# Side-chain replacements in a minibinder against ribonuclease P protein component 4

The target was ribonuclease P protein component 4 from Methanosarcina mazei.

Target sequence: MPRAARKQQKNLIQNIAVQRMWRLFERAKVELPENPERSRHYVQLIRNISMRNRISIPREIKSRICKHCYSFLTPGYNARYRLNEGFVVITCEHCGKEMRYPYKKLK

Starting binder sequence: GREELMAKFVEKYGEDGKLYFKELMEAIKNVDEKAIYRIAKMYGISEEDLFEAMMQHIEEMEAEENQ

The predicted pose of the binder on its target:
């Protein structure tokens, strides 16, 4: 394939993969209250898409996934957040561990 | 994006939700922790909505860094 055609095909594949991640994100969110294990399964599917296609999970989705137990996180329901010195600190209520995200410019 | 999130604030908090959103995003941009908590409490902004506003700002920051 010509170089430009290969780049266009890669962008299409990445866009499809990202769209699938967003659809799975919504399923994980909807299933969380009644079926937390099915919700976690959808999170695993998101992670599988990311790994197989070698693309990053969008930040908005990634921040809703516990890095430790892979529970889907809904703030105020099964996750709490607080602000600490320019960081958002998220606590997963399922495993009790914390995740930190800067909301200040670090340079 | 930002406009979509603002529309959600208007839908949930009424016409004043646009003002709440603008004030909240400015406090986040200024890294003013006390103002962020004060605004959320004053206007009754839910934890989920506050979190989404924070994540929207983080996403915008990251997009600027990757230009």
């Amino acid at each position: 394939m010509p170089r430009a055609a290969r780049k266009q095909q890669k962008n299409l594949i990445q866009n499809i993969a990202v769209q699938r991640m967003w659809r799975l994100f919504e399923r994980a969110k909807v299933e969380l209250p009644e079926n937390p294990e099915r919700s976690r399964h959808y999170v695993q599917l998101i992670r599988n898409i990311s790994m197989r296609n070698r693309i990053s999970i969008p930040r908005e989705i990634k921040s809703r996934i516990c890095k430790h137990c892979y529970s889907f996180l809904t703030p105020g329901y099964n996750a709490r957040y607080r602000l600490n010195e320019g960081f958002v600190v998220i606590t997963c209520e399922h495993c009790g561990k914390e995740m930190r995200y800067p909301y200040k410019k670090l340079k | 994006g930002r406009e979509e999130l603002m529309a959600k604030f208007v839908e949930k908090y009424g016409e004043d939700g646009k003002l709440y959103f603008k004030e909240l995003m400015e406090a986040i941009k200024n890294v003013d922790e006390k103002a962020i908590y004060r605004i959320a409490k004053m206007y009754g902004i839910s934890e989920e909505d506050l979190f989404e506003a924070m994540m929207q700002h983080i996403e915008e920051m990251e997009a600027e860094e990757n230009q």

However plausible, the structures and binding effects described here were computed, not measured.

## Step 1: p.Glu47Val and p.Ile58Tyr

Together, p.Glu47Val and p.Ile58Tyr in binder helix 4 were predicted to diminish binding, so the starting design remained the current lead. Valine lay against target Pro75, Gly76 and Tyr81 but could not reproduce the glutamate's hydrogen bond to the Gly76 backbone. The new tyrosine kept contact with target Pro102 while trading Tyr103 for Tyr101. Either loss could have mattered.

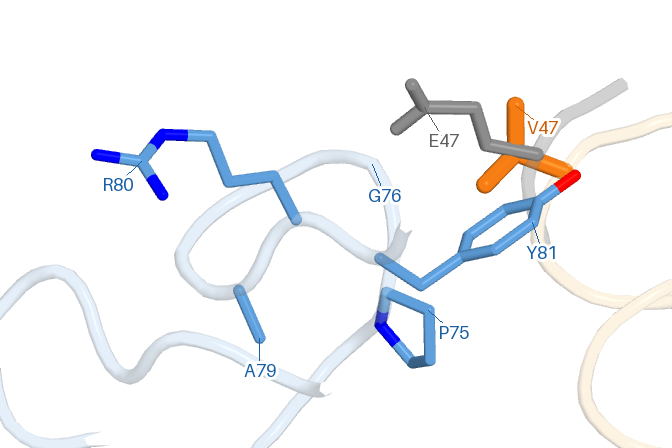
The p.Glu47Val replacement, with the old side chain gray, the new one orange, and target residues including Pro75, Gly76 and Tyr81 blue. Here and below, any dashes link polar atoms that lie close in one sampled model; the discussion ignores those that don't recur across predictions.

## Step 2: p.Ile28Phe, p.Glu47Leu and p.Met54Trp

With p.Ile28Phe, p.Glu47Leu and p.Met54Trp, predicted binding was greatly reduced. Binder Met54 had nestled among target Leu83, Val88 and Tyr103, and binder Ile28 had grazed that same tyrosine. Larger rings may have crowded this patch, while leucine lacked the hydrogen-bonding group of binder Glu47. The complex could not be modelled reliably, leaving the new contacts unknown.

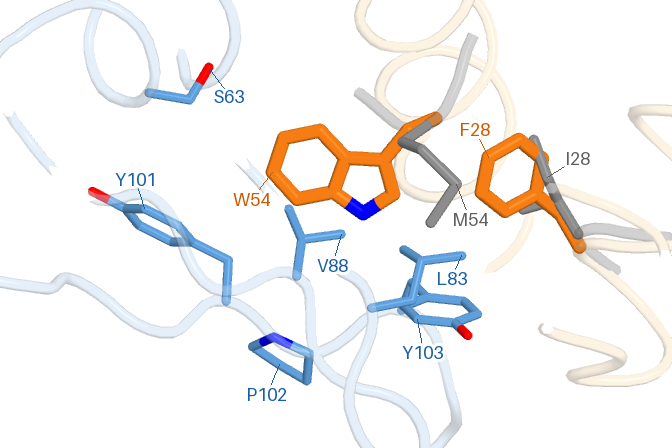
The p.Met54Trp and p.Ile28Phe replacements with target Leu83, Val88 and Tyr103.

## Step 3: p.Met55Tyr

The variant carrying only p.Met55Tyr was expected to be a much weaker binder. In helix 4, the flexible methionine had rested against target Ser63 and Val88. A rigid ring perhaps fitted that space poorly, although no dependable pose emerged to show it.

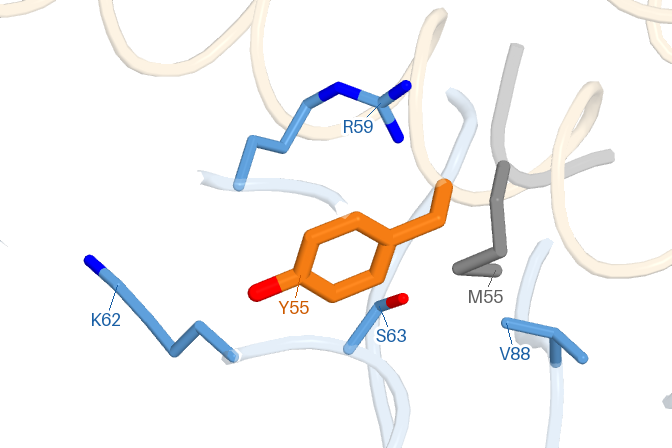
The p.Met55Tyr replacement with target Arg59, Lys62, Ser63 and Val88.

## Step 4: p.Val31Gly

In a binder loop, p.Val31Gly was predicted to diminish binding sharply. Valine had touched target Tyr103 and Lys104. Glycine removed that nonpolar surface and may also have loosened the loop; the variant's placement on the target was uncertain.

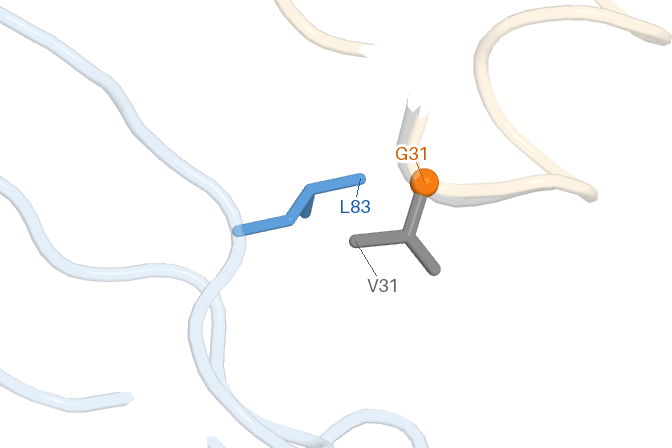
The p.Val31Gly replacement with target Leu83, the old binder superimposed on the new pose.

## Step 5: p.Glu33Met, p.Glu47Val and p.Met55His

Combining p.Glu33Met, p.Glu47Val and p.Met55His greatly reduced predicted binding. The original residues had reached target Leu83, the Gly76 backbone and Val88, respectively, so separate parts of the interface changed at once. Without a trustworthy model, none could be singled out.

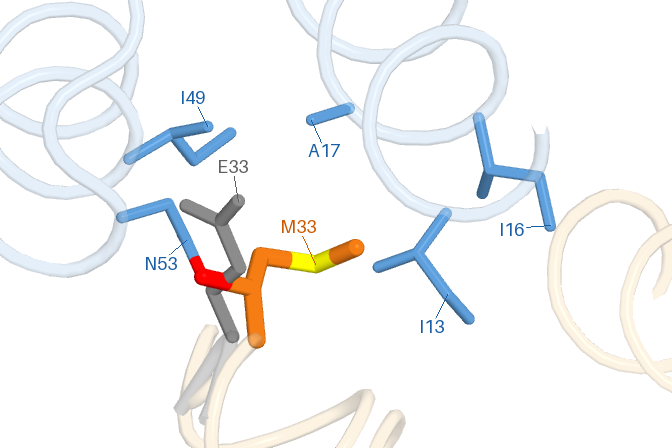
The p.Glu33Met replacement with target Ile13, Ile16 and Ile49, the old binder overlaid on the new pose.

## Step 6: p.Glu62Tyr

Predicted binding was essentially unchanged by p.Glu62Tyr, which was not kept. Tyrosine stayed against target Arg59 but gave up the glutamate's salt bridge. Binder Glu59, a helical turn away, paired with that arginine instead and may have compensated.

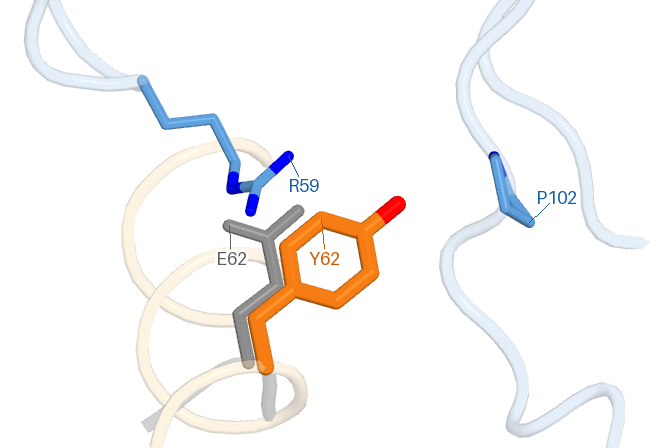
The p.Glu62Tyr replacement with target Arg59 and Pro102.

## Step 7: p.Phe51Ala

The helix 4 replacement p.Phe51Ala was expected to give a weaker binder. Phenylalanine had spanned target Ser63, Arg64, Pro75 and Ile90, whereas alanine reached only Pro75 and Tyr81. A methyl group probably left this broad site underfilled.

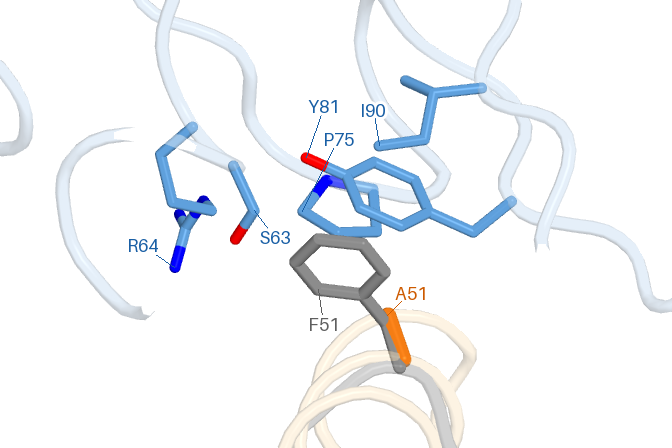
The p.Phe51Ala replacement with target Ser63, Arg64, Pro75, Tyr81 and Ile90.

## Step 8: p.Glu33Leu and p.Ile58Tyr

A large reduction in predicted binding followed p.Glu33Leu and p.Ile58Tyr. The glutamate in helix 3 had leaned on target Leu83, and the isoleucine on target Pro102 and Tyr103. Binder Tyr58 again accompanied a decline, but it had not been tested alone, and the pose was too uncertain to reveal a cause.

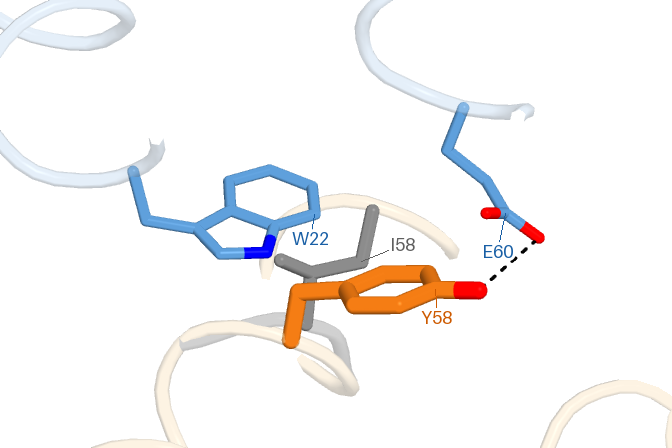
The p.Ile58Tyr replacement with target Trp22 and Glu60, the old binder superimposed on the new pose.

## Step 9: p.Lys12Glu, p.Glu33Lys and p.Glu48Ala

The set p.Lys12Glu, p.Glu33Lys and p.Glu48Ala was predicted to diminish binding slightly. Binder position 12 lay outside the interface. Alanine forfeited salt bridges to target Lys29 and Arg64, while the new lysine added a hydrogen bond to the target Leu83 backbone. The lost charge pairing may have outweighed that gain.

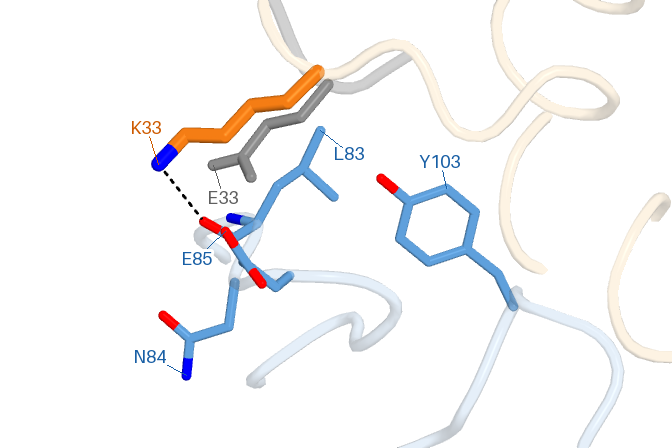
The p.Glu33Lys replacement with target Leu83, Asn84, Glu85 and Tyr103.

## Step 10: p.Gly1Ser, p.Met6Glu and p.Ala7Glu

Near the binder's amino terminus, p.Gly1Ser, p.Met6Glu and p.Ala7Glu left predicted binding about the same, and the current lead stood. None of these positions engaged the target consistently, before or after. Binder Glu48 lost its salt bridges in this model, suggesting that they were not indispensable.

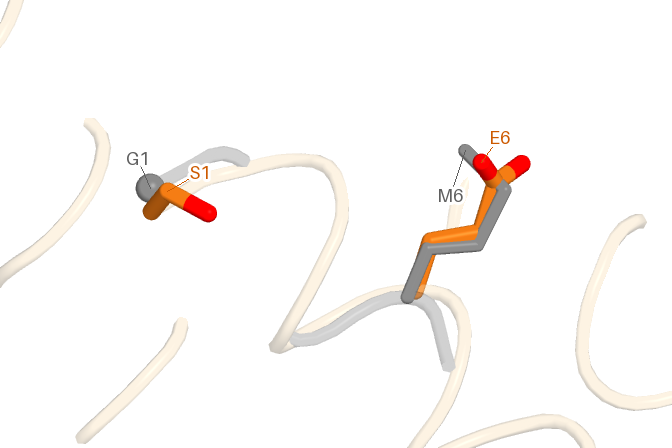
The p.Gly1Ser and p.Met6Glu replacements, with no target residue near enough to draw.

## Step 11: p.Tyr37Lys

The helix 3 replacement p.Tyr37Lys made little difference to predicted binding and was set aside. Tyrosine had touched target Leu83 and hydrogen-bonded to its backbone, whereas lysine made no lasting contact. Those interactions apparently contributed little, or were offset by shifts elsewhere.

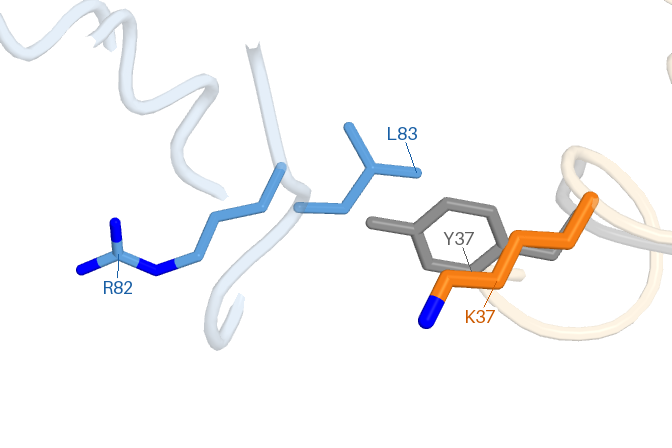
The p.Tyr37Lys replacement with target Arg82 and Leu83.

## Step 12: p.Met55His and p.Glu64Gln

With p.Met55His and p.Glu64Gln, the design was expected to be a far weaker binder. A polar ring replaced the methionine beside target Ser63 and Val88, and neutral glutamine could not sustain the salt bridge to target Lys105. No reliable pose was found. The result echoed step 3, though either replacement could have contributed.

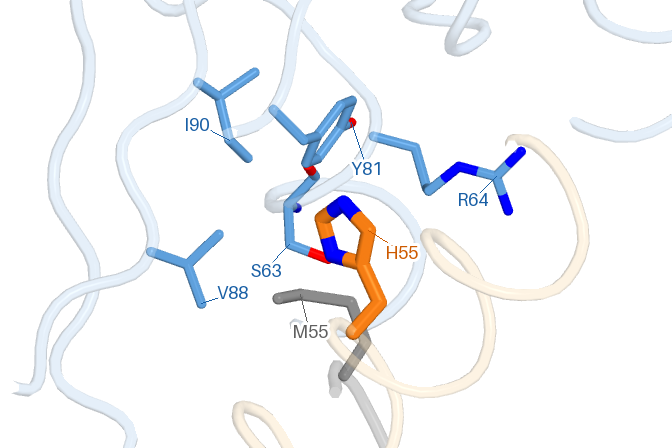
The p.Met55His replacement with target Ser63, Arg64 and Val88.

## Step 13: p.Ala7Glu, p.Met54Leu and p.Ile58His

Together, p.Ala7Glu, p.Met54Leu and p.Ile58His were predicted to boost binding, and this variant became the current lead. Leucine preserved the methionine's nonpolar contacts with target Leu83, Val88 and Tyr103. Histidine lay against target Tyr101 and Pro102 and hydrogen-bonded to the Pro102 backbone, which an isoleucine side chain could not do. Since binder Glu7 stayed clear of the target, the helix 4 replacements were the likelier contributors, in unknown shares.

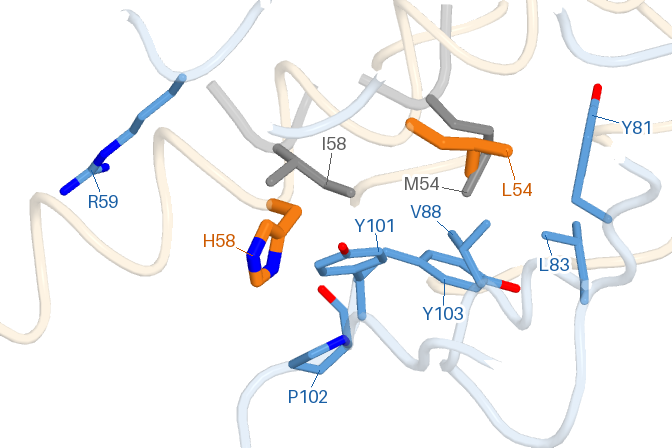
The p.Met54Leu and p.Ile58His replacements with target Leu83, Val88, Tyr101, Pro102 and Tyr103.

## Step 14: p.His58Met, p.Glu59Lys and p.Met61Ile

Relative to the current lead, p.His58Met, p.Glu59Lys and p.Met61Ile reduced predicted binding. Lysine turned a like-charge encounter with target Glu60 into a salt bridge. However, binder position 58 lost its hydrogen bond to target Pro102, and isoleucine no longer reached target Pro102 or Tyr103. These losses plausibly exceeded any electrostatic benefit.

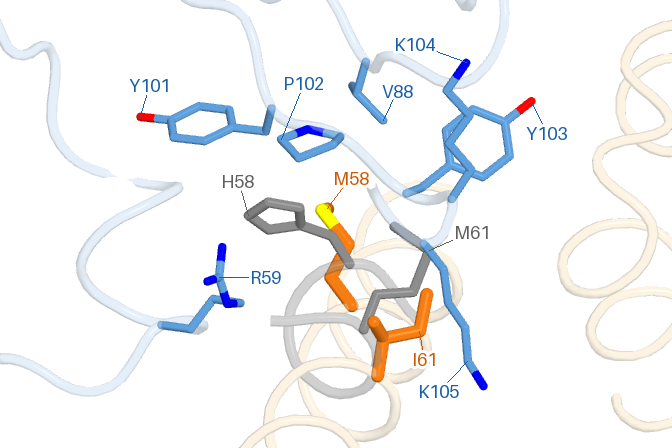
The p.His58Met and p.Met61Ile replacements with target Tyr101, Pro102, Tyr103, Lys104 and Lys105.

## Step 15: p.Glu59Leu and p.Met61Val

The variant with p.Glu59Leu and p.Met61Val was expected to be a stronger binder and took over as the current lead. Leucine rested against target Arg59 and Glu60, removing a negative charge from beside the latter. Valine retained only target Lys105 from the methionine's wider footprint. Relief of repulsion, this time with binder His58 intact, was a possible explanation, but neither replacement was isolated.

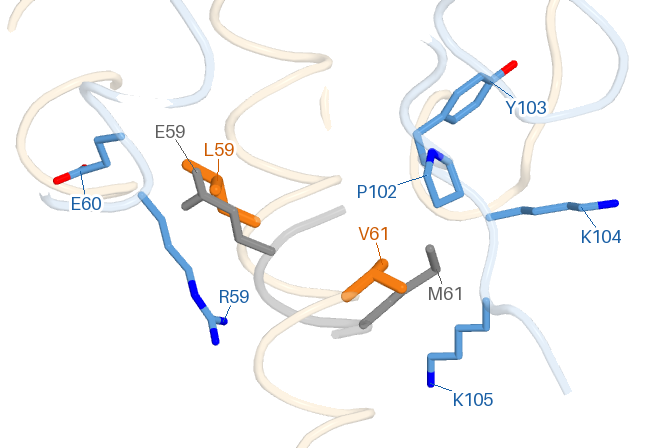
The p.Met61Val and p.Glu59Leu replacements with target Arg59, Glu60 and Lys105.

## Step 16: p.Asp16Asn

After p.Asp16Asn in helix 2, predicted binding was effectively unchanged, and the replacement was dropped. Neither the acid nor the amide had a persistent target partner, so this charge probably mattered little.

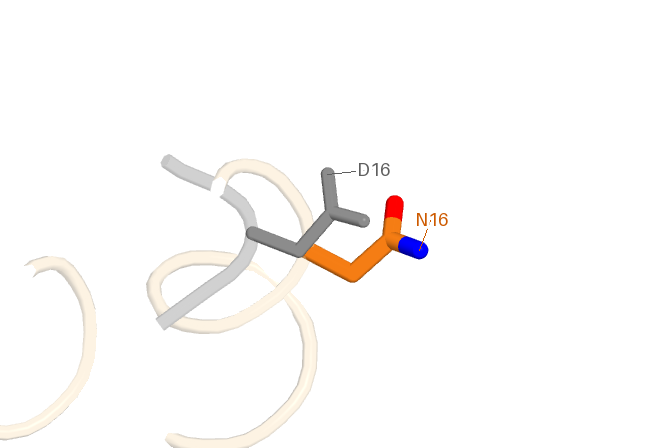
The p.Asp16Asn replacement, with no target residue within drawing range.

## Step 17: p.Leu50Ala

On its own, p.Leu50Ala was predicted to boost binding slightly and was carried forward. Leucine had only brushed target Tyr81 in the current lead, whereas alanine sat against it. Nearby, binder Glu47 gained contact with target Gly76, and binder Glu48 with target Arg64. The smaller side chain may have let helix 4 settle more snugly.

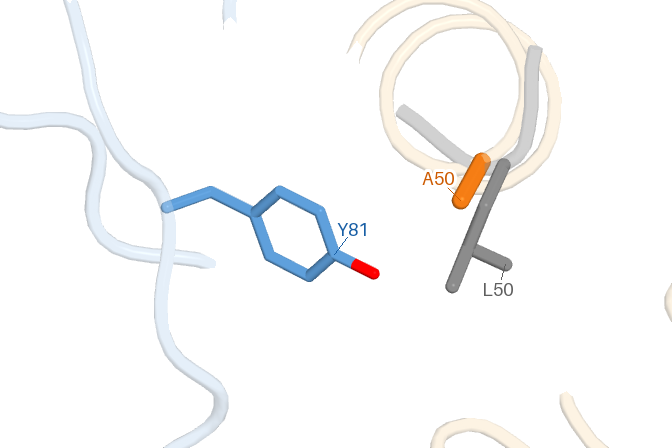
The p.Leu50Ala replacement with target Tyr81.

## Step 18: p.Ala40Val, p.Gln56Val and p.His57Arg

With p.Ala40Val, p.Gln56Val and p.His57Arg, predicted binding was slightly improved, and all three entered the current lead. Binder Val40 just reached target Tyr81, while binder position 56 remained off the interface. Arginine kept the histidine's contact with target Tyr103, but lost the hydrogen bond to its backbone and brought positive charge near target Lys105. These contacts did not explain the gain.

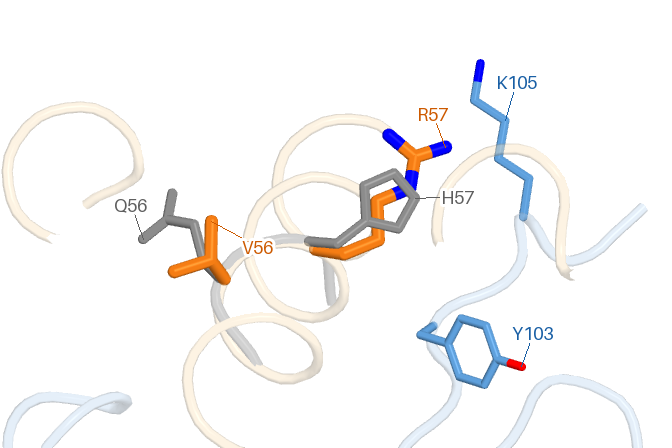
The p.His57Arg and p.Gln56Val replacements with target Tyr103 and Lys105.

## Step 19: p.Phe51Leu, p.Met55Thr and p.Val61Trp

Introducing p.Phe51Leu, p.Met55Thr and p.Val61Trp was predicted to diminish binding greatly. Leucine kept target Pro75, Val88 and Ile90 but lost Arg64 and Tyr81. Threonine touched target Glu60 in place of Ser63 and Tyr101, and tryptophan added target Tyr103. Shrinking the central side chains may have cost more than the added bulk could repay, although the effects were not separated.

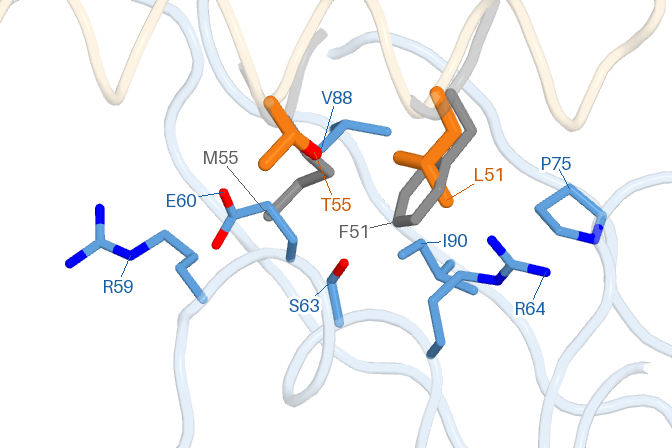
The p.Phe51Leu and p.Met55Thr replacements with target Glu60, Ser63, Arg64, Pro75, Val88 and Ile90.

## The final design

The best design came from step 18 and was expected to be a far stronger binder than the start, with a confidently modelled interface. It carried p.Ala7Glu, p.Ala40Val, p.Leu50Ala, p.Met54Leu, p.Gln56Val, p.His57Arg, p.Ile58His, p.Glu59Leu and p.Met61Val.

Final binder sequence: GREELMEKFVEKYGEDGKLYFKELMEAIKNVDEKAIYRIVKMYGISEEDAFEALMVRHLEVEAEENQ

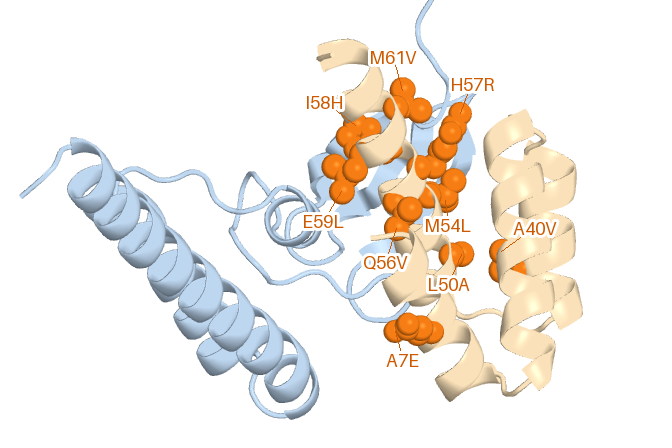
The whole final complex, with the target pale blue, the binder pale orange, and side chains that differ from the start as orange spheres.

## What this target wants from a binder

The predictions favored an interface carried by binder helix 4, supported by helix 3 and the preceding loop. Single replacements gave the clearest evidence. They favored a large aromatic residue at binder position 51, against target Arg64, Pro75 and Ile90; flexible methionine at binder position 55, beside target Ser63; and nonpolar valine at binder position 31, on target Tyr103 and Lys104. A small alanine at binder position 50, facing target Tyr81, was slightly preferred.

Less certainly, because they arrived in groups, the predictions favored aliphatic binder Leu54 on target Leu83, Val88 and Tyr103, and binder His58 as a hydrogen-bond partner for the target Pro102 backbone. The same caution applied to uncharged binder Leu59 beside target Glu60 and compact binder Val61 near target Lys105. Binder glutamates 48, 52, 62 and 64 complemented the target's basic residues, although some salt bridges appeared dispensable.

The predictions argued against glycine at binder position 31, alanine at 51 and tyrosine at 55. Every combination that replaced binder Met55, made Glu47 nonpolar or introduced Tyr58 also reduced predicted binding, while replacements confined to positions away from the target made little difference.